# A minibinder on the sheet of a Marseillevirus MORN repeat protein

The starting design was a 93-residue minibinder whose β-strands lay against those of its target, a MORN repeat-containing protein from Marseillevirus.

Target sequence: MRLSVDSPKKPKTMQNFLSKVFMWKMSITTLVEKNGQTTKSFPRTILSGPAKGQTYIERVTKTLRKTFSVLEGTQVRHAPFLSTEETETLSSVWSSVQGALVEKKSVFRKDVEKFYENGKIEGELTQRNWLYHPRKQEMRLVSTITCFYKQGLGHGAREMRSASGKIVKSWTFEQGKLVE

Starting binder: SDDDDVIPIMLNITEDEDVFVYVSPDPEKGEIVIVIVVIDKDGKKKVKKYRRKVDGLGDVEIGPPVVDIEKNDDGTYDVFIFIFYDNLNDDDD

In silico complex, binder last:
């Protein structure tokens, strides 16, 4: 008889017995969701150009959503972790067309998928970066970052790709240190 | 195209370094020019220039740079900079 972390749900006779023997090795997890939003305001003064000396209020709103698994009865992260951080910035920029400061909204969204083994990041992390296109009124993928981890430390390639898939930058990490 | 309206830039810096981003059009070359200056704690500069060719540069609006920063395990920081521009001559619509 072989012990493994397989499902206990084999049917009938000897298969039922083997299924129950394997059950105790399976990691049981529960899903956790956490959400939050913050808003901060920053007074700004324009330091050069046609609007020099003018002031405005920059308002930054961050919305965070996390969904992740923990080992049953604990707060130890295990298996998938998903997060979305969306940053909305209301600022003012000089418009040469209007001859004035105009309010501009930018929206940046960062989607992260990573995996934990017993509290430590393991395997592939993927991050997708999105920017809002105001004229088309849609979020656009602008880059993807892929990283690899072993026991909580960066270990392997890290690549940033453009929306079209072209490599913009790449690195290699070993035990959390950049090695080129 | 949609890939051409955002310029993604990535840097690796230490906690003691400052980063400055300057964006301007160069109409004579039909390009958007991005100059990134990294200044270390001793005041020494590293300068990187990026150029993106843009047809019909006269109707381009350049948004404020979007900056995202991630700390690495070795104490350095990855700095991601996204420069959005809207070229009204683009016929995506």
């Amino acid at each position: 008889m072989r012990l493994s972390v397989d499902s206990p749900k084999k049917p009938k006779t000897m298969q039922n017995f083997l299924s129950k023997v394997f059950m105790w090795k399976m990691s049981i997890t529960t899903l956790v969701e956490k959400n939050g939003q913050t808003t901060k305001s920053f007074p700004r003064t324009i330091l050069s150009g046609p609007a020099k000396g003018q002031t405005y209020i920059e308002r930054v709103t961050k919305t965070l959503r996390k969904t992740f698994s923990v080992l049953e009865g604990t707060q130890v992260r295990h298996a998938p972790f998903l997060s979305t951080e969306e940053t909305e910035t209301l600022s003012s920029v000089w418009s040469s067309v209007q001859g004035a400061l105009v309010e501009k909204k930018s929206v940046f969204r960062k989607d992260v998928e990573k995996f934990y083994e017993n509290g430590k990041i393991e395997g592939e992390l993927t991050q997708r970066n999105w920017l809002y296109h105001p004229r088309k009124q849609e979020m656009r993928l602008v880059s993807t970052i892929t990283c690899f981890y072993k026991q909580g430390l960066g270990h392997g390639a890290r690549e940033m790709r453009s929306a079209s898939g072209k490599i913009v930058k790449s690195w290699t990490f070993e035990q959390g240190k950049l090695v080129e | 195209s949609d890939d051409d309206d955002v310029i993604p830039i990535m840097l690796n810096i230490t906690e003691d370094e400052d980063v400055f981003v300057y964006v301007s059009p160069d109409p004579e070359k039909g390009e958007i020019v991005i100059v990134i200056v990294v200044i270390d704690k001793d005041g020494k500069k590293k300068v990187k220039k990026y150029r993106r060719k843009v047809d019909g540069l006269g109707d381009v609006e350049i948004g404020p740079p979007v900056v995202d920063i991630e700390k690495n395990d070795d104490g350095t920081y990855d700095v991601f900079i996204f420069i959005f521009y809207d070229n009204l001559n683009d016929d995506d619509d």

On the binder's first strand, V6, P8 and M10 rested along target L131, V142, M160 and W171. On its seventh, F80 and F82 met a patch including target F108, I145 and M160, while F84 lay against target H133 and P134. Around this center, acidic binder residues paired with target K104, K110, R135, R140 and R158.

Each variant was made from the best design so far and ranked against it. All structures and binding effects described here were inferred by computation, not observed in experiments.

## 1. M10->L

Predicted affinity fell with M10->L. The methionine, on the binder's first strand, had rested against target M160 and W171, whereas the leucine design could not be placed reliably on the target. A forked side chain may have adapted less well than flexible methionine. The starting design stayed in the lead.

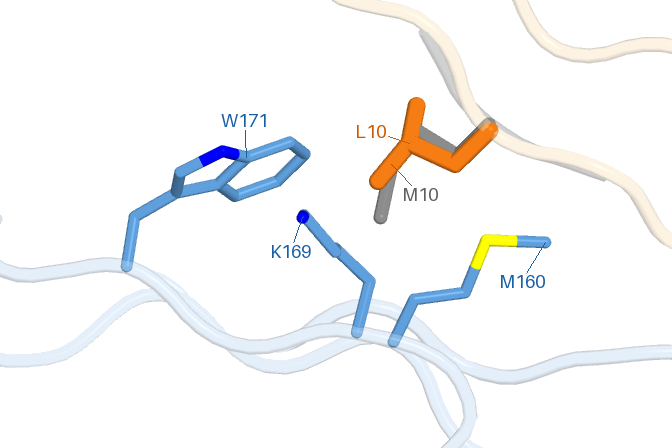
M10->L, overlaid on the earlier pose, with the old side chain in gray, the new in orange and target M160, K169 and W171 in blue. These views use one predicted model apiece and draw its polar contacts as dashes; the text goes by what most predictions agree on, which may be fewer bonds.

## 2. F84->R

F84->R was predicted to be advantageous and was carried forward. On the seventh strand, phenylalanine had offered only packing against target H133 and P134. Arginine lay along target L131 and H133 and donated a hydrogen bond to the L131 backbone. This combination probably suited the site, although the salt bridge from binder D5 to target R140 was lost.

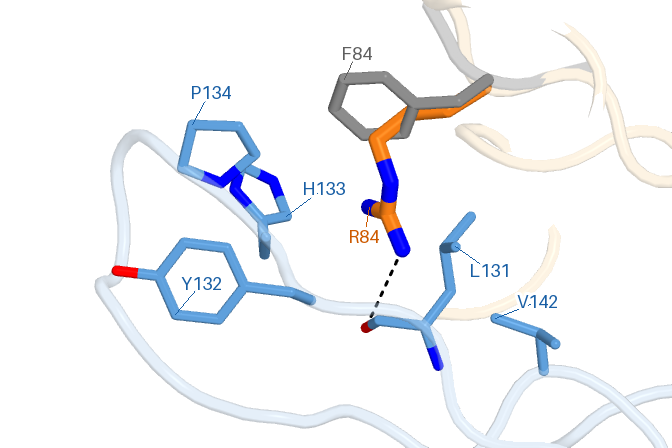
F84->R beside target L131, Y132, H133 and P134.

## 3. M10->V

With M10->V, predicted affinity rose, giving a new best design so far. Valine touched the same target residues as methionine had in the preceding design: M160, K169 and W171. Its β-branched shape favors strands, which may explain why it fared differently from leucine. Contacts also shifted elsewhere, with binder V66 reaching target L131 and binder N72 releasing target R158.

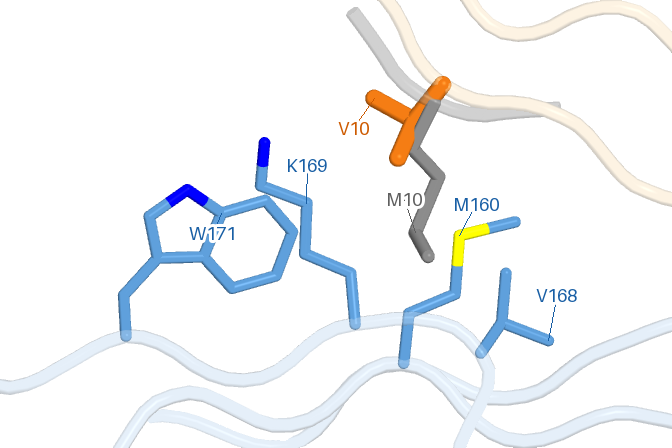
M10->V beside target M160, V168, K169 and W171.

## 4. D78->E

D78->E was predicted to be neutral and was not kept. The seventh-strand aspartate had formed a salt bridge with target R158, while the longer glutamate only grazed target W171. Preserving the charge did not preserve the pairing, but that pairing apparently contributed little.

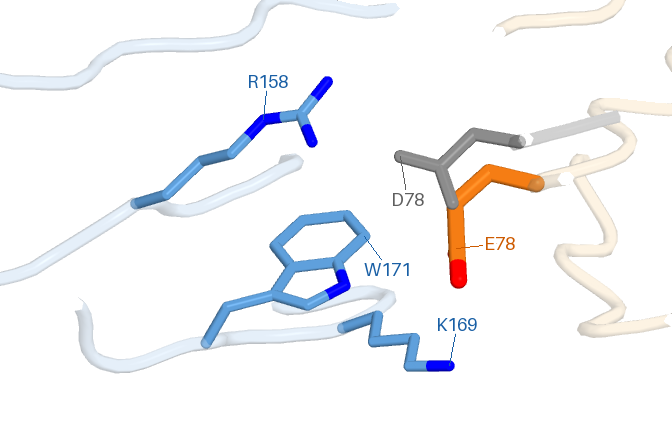
D78->E near target R158, K169 and W171.

## 5. V10->L/R84->H/D86->W

The V10->L/R84->H/D86->W design was expected to be a much weaker binder and was set aside. It sat in a different pose. Leucine touched target W171 and L178, histidine hydrogen-bonded to target S143, and tryptophan spread over target L131, Y132, H133 and V142. Gone were the bonds from binder R84 to the target backbone, by then at both L131 and Y132, and the salt bridge from binder D86 to target R135. The new packing seemingly could not compensate, though no single edit could be blamed.

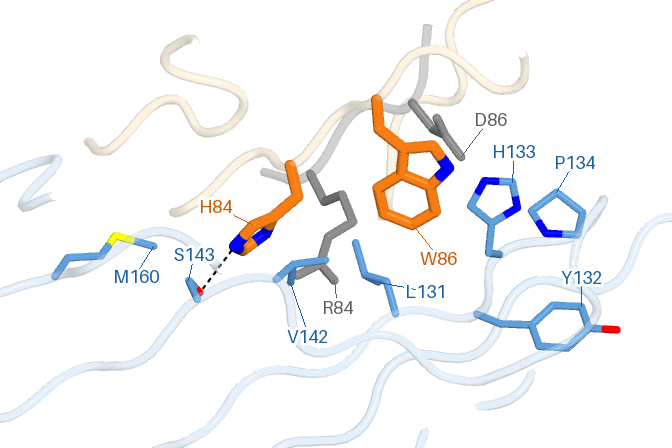
R84->H/D86->W near target L131, H133, V142 and S143, with the old binder overlaid on the new pose.

## 6. D2->T/D4->E/F80->Y

Together, D2->T/D4->E/F80->Y lowered predicted affinity, and none was retained. Binder position 2 made no lasting contact in either form. In the same loop, glutamate lost the hydrogen bonds that D4 had made to target S164. Tyrosine kept phenylalanine's partners, target I145 and M160, but brought a hydroxyl to a nonpolar patch. Either change could have been the cost.

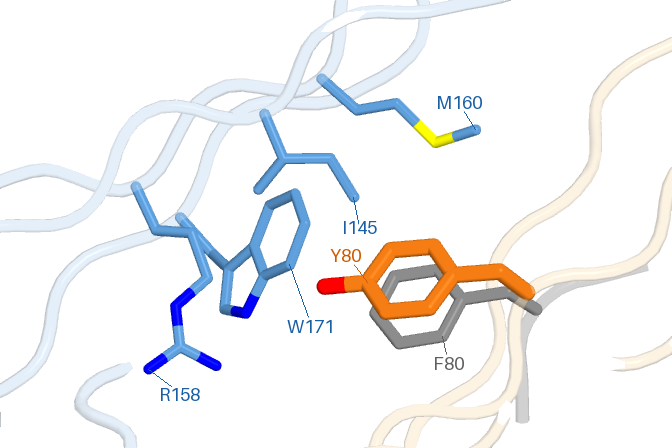
F80->Y beside target I145, R158, M160 and W171.

## 7. R84->M

R84->M was predicted to be severely damaging, so arginine stayed. No dependable pose emerged for this design. Methionine is long and flexible, but cannot reproduce arginine's hydrogen bonds to the backbone of target L131 and Y132. Taken with the earlier phenylalanine, this suggested that the site rewarded more than nonpolar bulk.

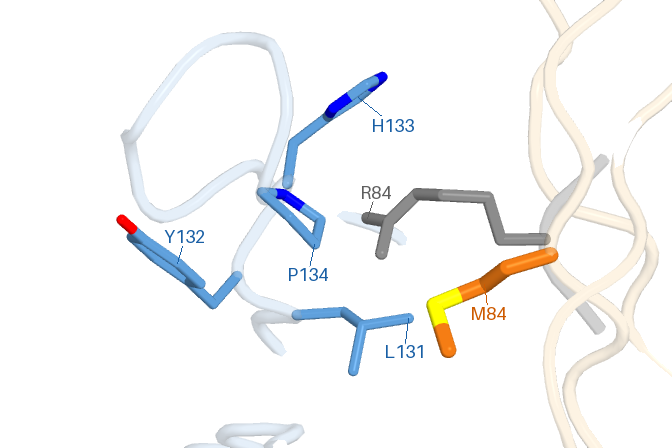
R84->M, overlaid on the earlier pose, near target L131, Y132, H133 and P134.

## 8. V6->N/V10->W/R84->T

Predicted affinity fell steeply with V6->N/V10->W/R84->T, and the design was dropped. Its placement was too uncertain to assign contacts. Asparagine put a polar group where valine had met target V142, tryptophan added bulk by target M160, K169 and W171, and threonine was probably too short to reach arginine's backbone partners. These possible costs could not be separated.

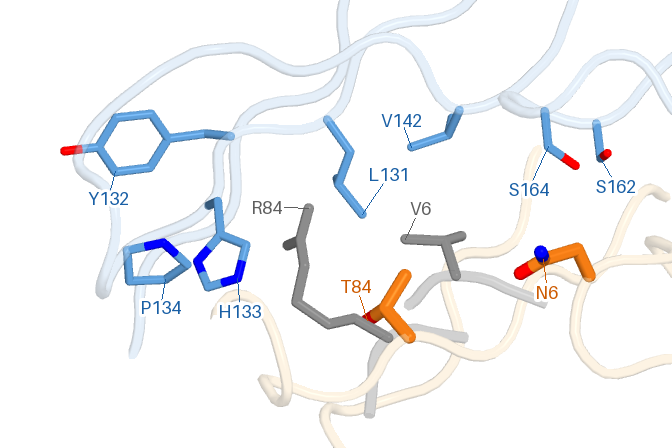
V6->N/R84->T, overlaid on the earlier pose, near target L131, H133, V142 and S162.

## 9. P8->I

P8->I was predicted to be beneficial and joined R84 and V10 in the best design so far. Proline had been touching target S162, whereas isoleucine reached the nonpolar target residues M160 and V168. It also restored a backbone NH, which proline lacks, to the first strand. Better packing and a more regular strand may both have helped, even though binder R84 lost its bond to target Y132.

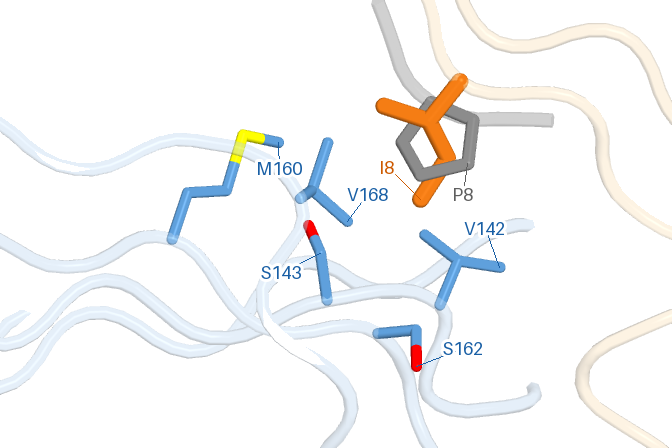
P8->I beside target M160, S162 and V168.

## 10. F82->M

The F82->M design was expected to be a weaker binder, and phenylalanine was retained. From the seventh strand, the ring had spanned target F108, V142 and M160. Methionine kept F108 and V142 but no longer reached M160, suggesting that a broad aromatic face filled this central site better.

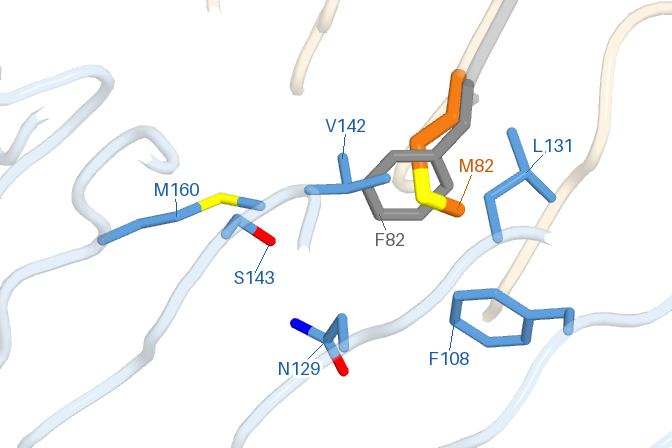
F82->M among target F108, N129, V142 and M160.

## 11. Y22->G

Y22->G was predicted to be tolerated, with no real gain, and was not adopted. Neither residue at this second-strand position held a persistent contact with the target, consistent with the ring being dispensable for binding in the model.

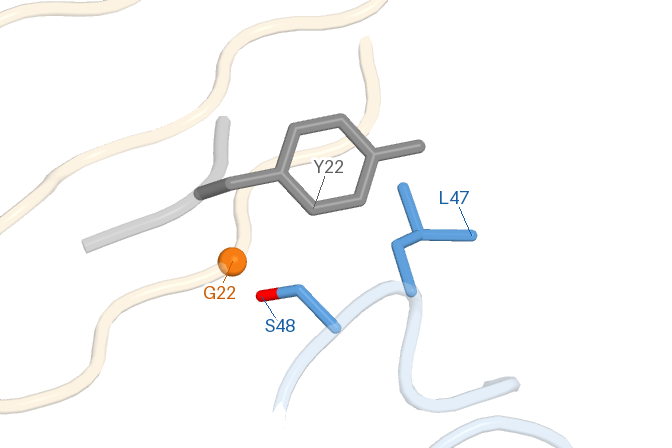
Y22->G near target L47 and S48.

## 12. D68->L/D86->K/D92->L

D68->L/D86->K/D92->L was predicted to be strongly deleterious and was discarded. On the sixth strand, L68 still touched target F108 but could not replace aspartate's salt bridge to target K110. Binder K86 faced target R135 with a like charge where a salt bridge had been. In the binder's tail, L92 lost a faint contact with target K136. Poorer charge complementarity was a plausible cause, although the edits were not isolated and binder R84 also lost its bond to target L131.

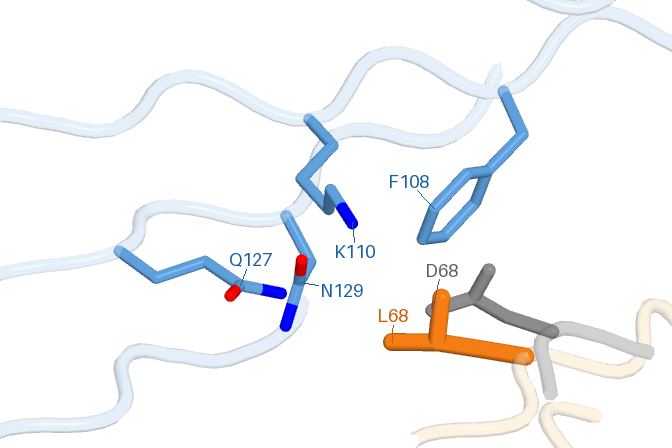
D68->L beside target F108, K110, Q127 and N129.

## 13. F20->Q/Y22->E/P27->L

Predicted affinity rose with F20->Q/Y22->E/P27->L, and all three edits were carried forward. None of the old residues had engaged the target steadily. From the second strand, E22 now lay against target I46 and L47 and hydrogen-bonded to the backbone of L47 and S48 and to the S48 side chain. Binder Q20 brushed target R44, T45 and L47, and L27, in a loop, grazed target S96.

A carboxylate is well suited to accepting bonds from backbone NH groups and a serine hydroxyl, which neither tyrosine nor glycine had done here. Glutamate thus offered a plausible explanation, but the gain belonged to the edits as a group.

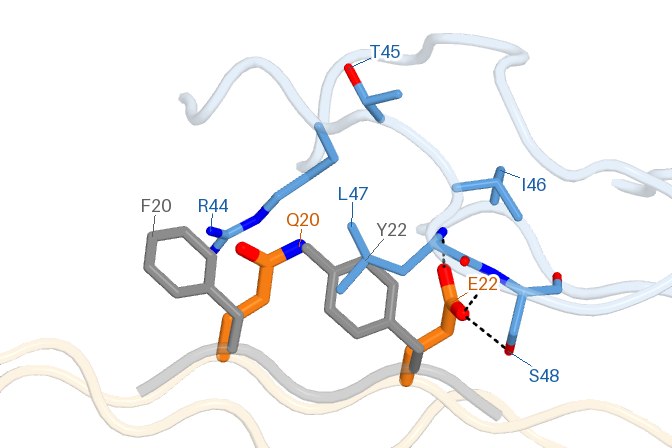
F20->Q/Y22->E near target R44, T45, I46, L47 and S48, with the old binder overlaid on the new pose.

## 14. V23->E

V23->E caused a large fall in predicted affinity and was rejected. The second-strand valine had only skimmed target V93, and glutamate found no steady partner, so local contacts did not explain the size of the effect. The charge may have disturbed the binder's own sheet or its seating. Hydrogen bonds were lost farther away, from binder D3 to target S162 and S164 and from binder I62 to target K104.

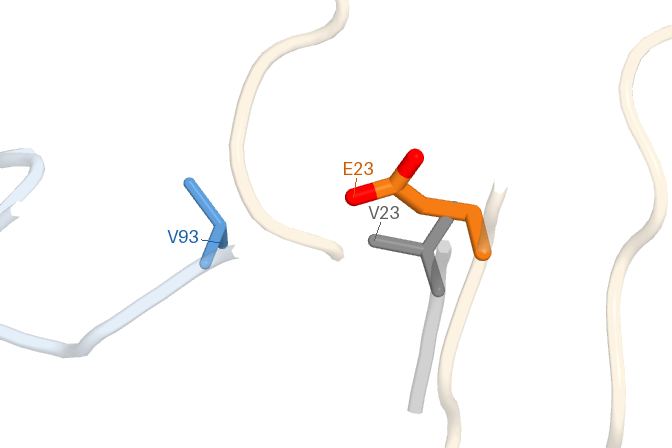
V23->E near target V93.

## 15. D3->T

D3->T left predicted affinity essentially unchanged and was not kept. In the binder's N-terminal loop, aspartate had hydrogen-bonded to target S162 and S164, while threonine made no lasting contact. Bonds from a presumably mobile, solvent-exposed end may have been worth little.

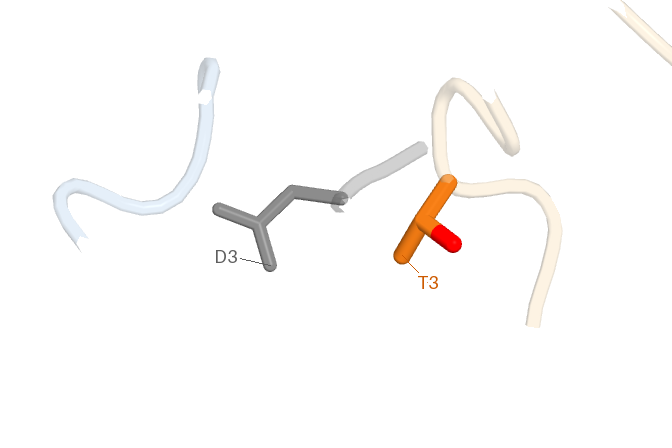
D3->T, with the old binder overlaid on the new pose and no target residue close enough to draw.

## 16. D90->E

The conservative edit D90->E was predicted to be neutral, and the best design so far stood. In the C-terminal loop, binder D90 had bonded through its backbone to target R135, which glutamate touched only lightly. This peripheral bond, too, appeared expendable.

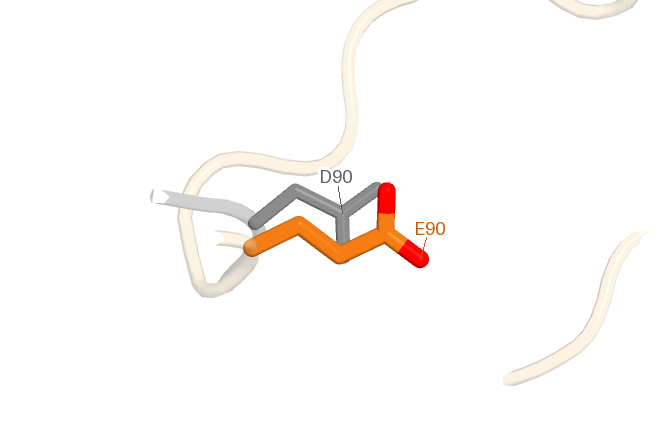
D90->E, with no target residue close enough to draw.

## What this target wants from a binder

The best design overall was design 13, combining P8->I/M10->V/F20->Q/Y22->E/P27->L/F84->R. It was expected to be a far stronger binder than the start, and its interface was modelled with confidence.

Final binder: SDDDDVIIIVLNITEDEDVQVEVSPDLEKGEIVIVIVVIDKDGKKKVKKYRRKVDGLGDVEIGPPVVDIEKNDDGTYDVFIFIRYDNLNDDDD

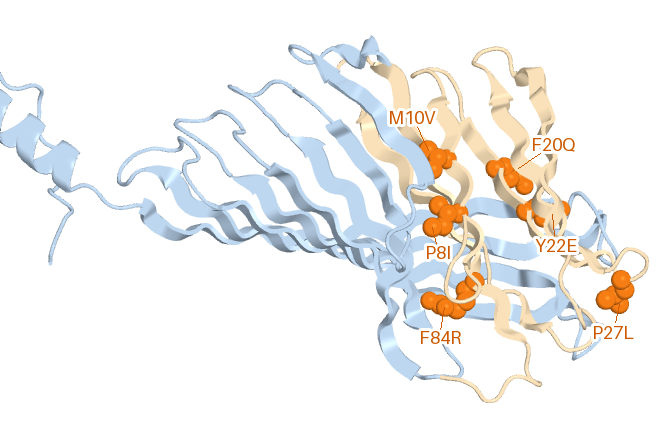
The final complex, with the target in pale blue, the binder in pale orange and the side chains that differ from the start as orange spheres.

The predictions favored a nonpolar center presented on strands. Binder F80 and F82 covered target F108, V142, I145, M160 and W171, with phenylalanine preferred over methionine at 82. Alongside them, the β-branched binder residues V6, I8 and V10 met target V142, V168 and K169.

Around that center, they favored polar groups matched to the target's backbone and charges. Arginine at binder position 84, bonded to the backbone of target L131, had the clearest support. Glutamate at 22, facing target L47 and S48, and aspartates at 68 and 86, facing target K110 and R135, were supported only by combined edits.

The predictions argued against leucine at binder position 10, methionine at 82 or 84, glutamate at 23, and removing the acids at 68, 86 and 92 together. By contrast, the contacts of binder D3, D78 and D90 could each be given up at little predicted cost.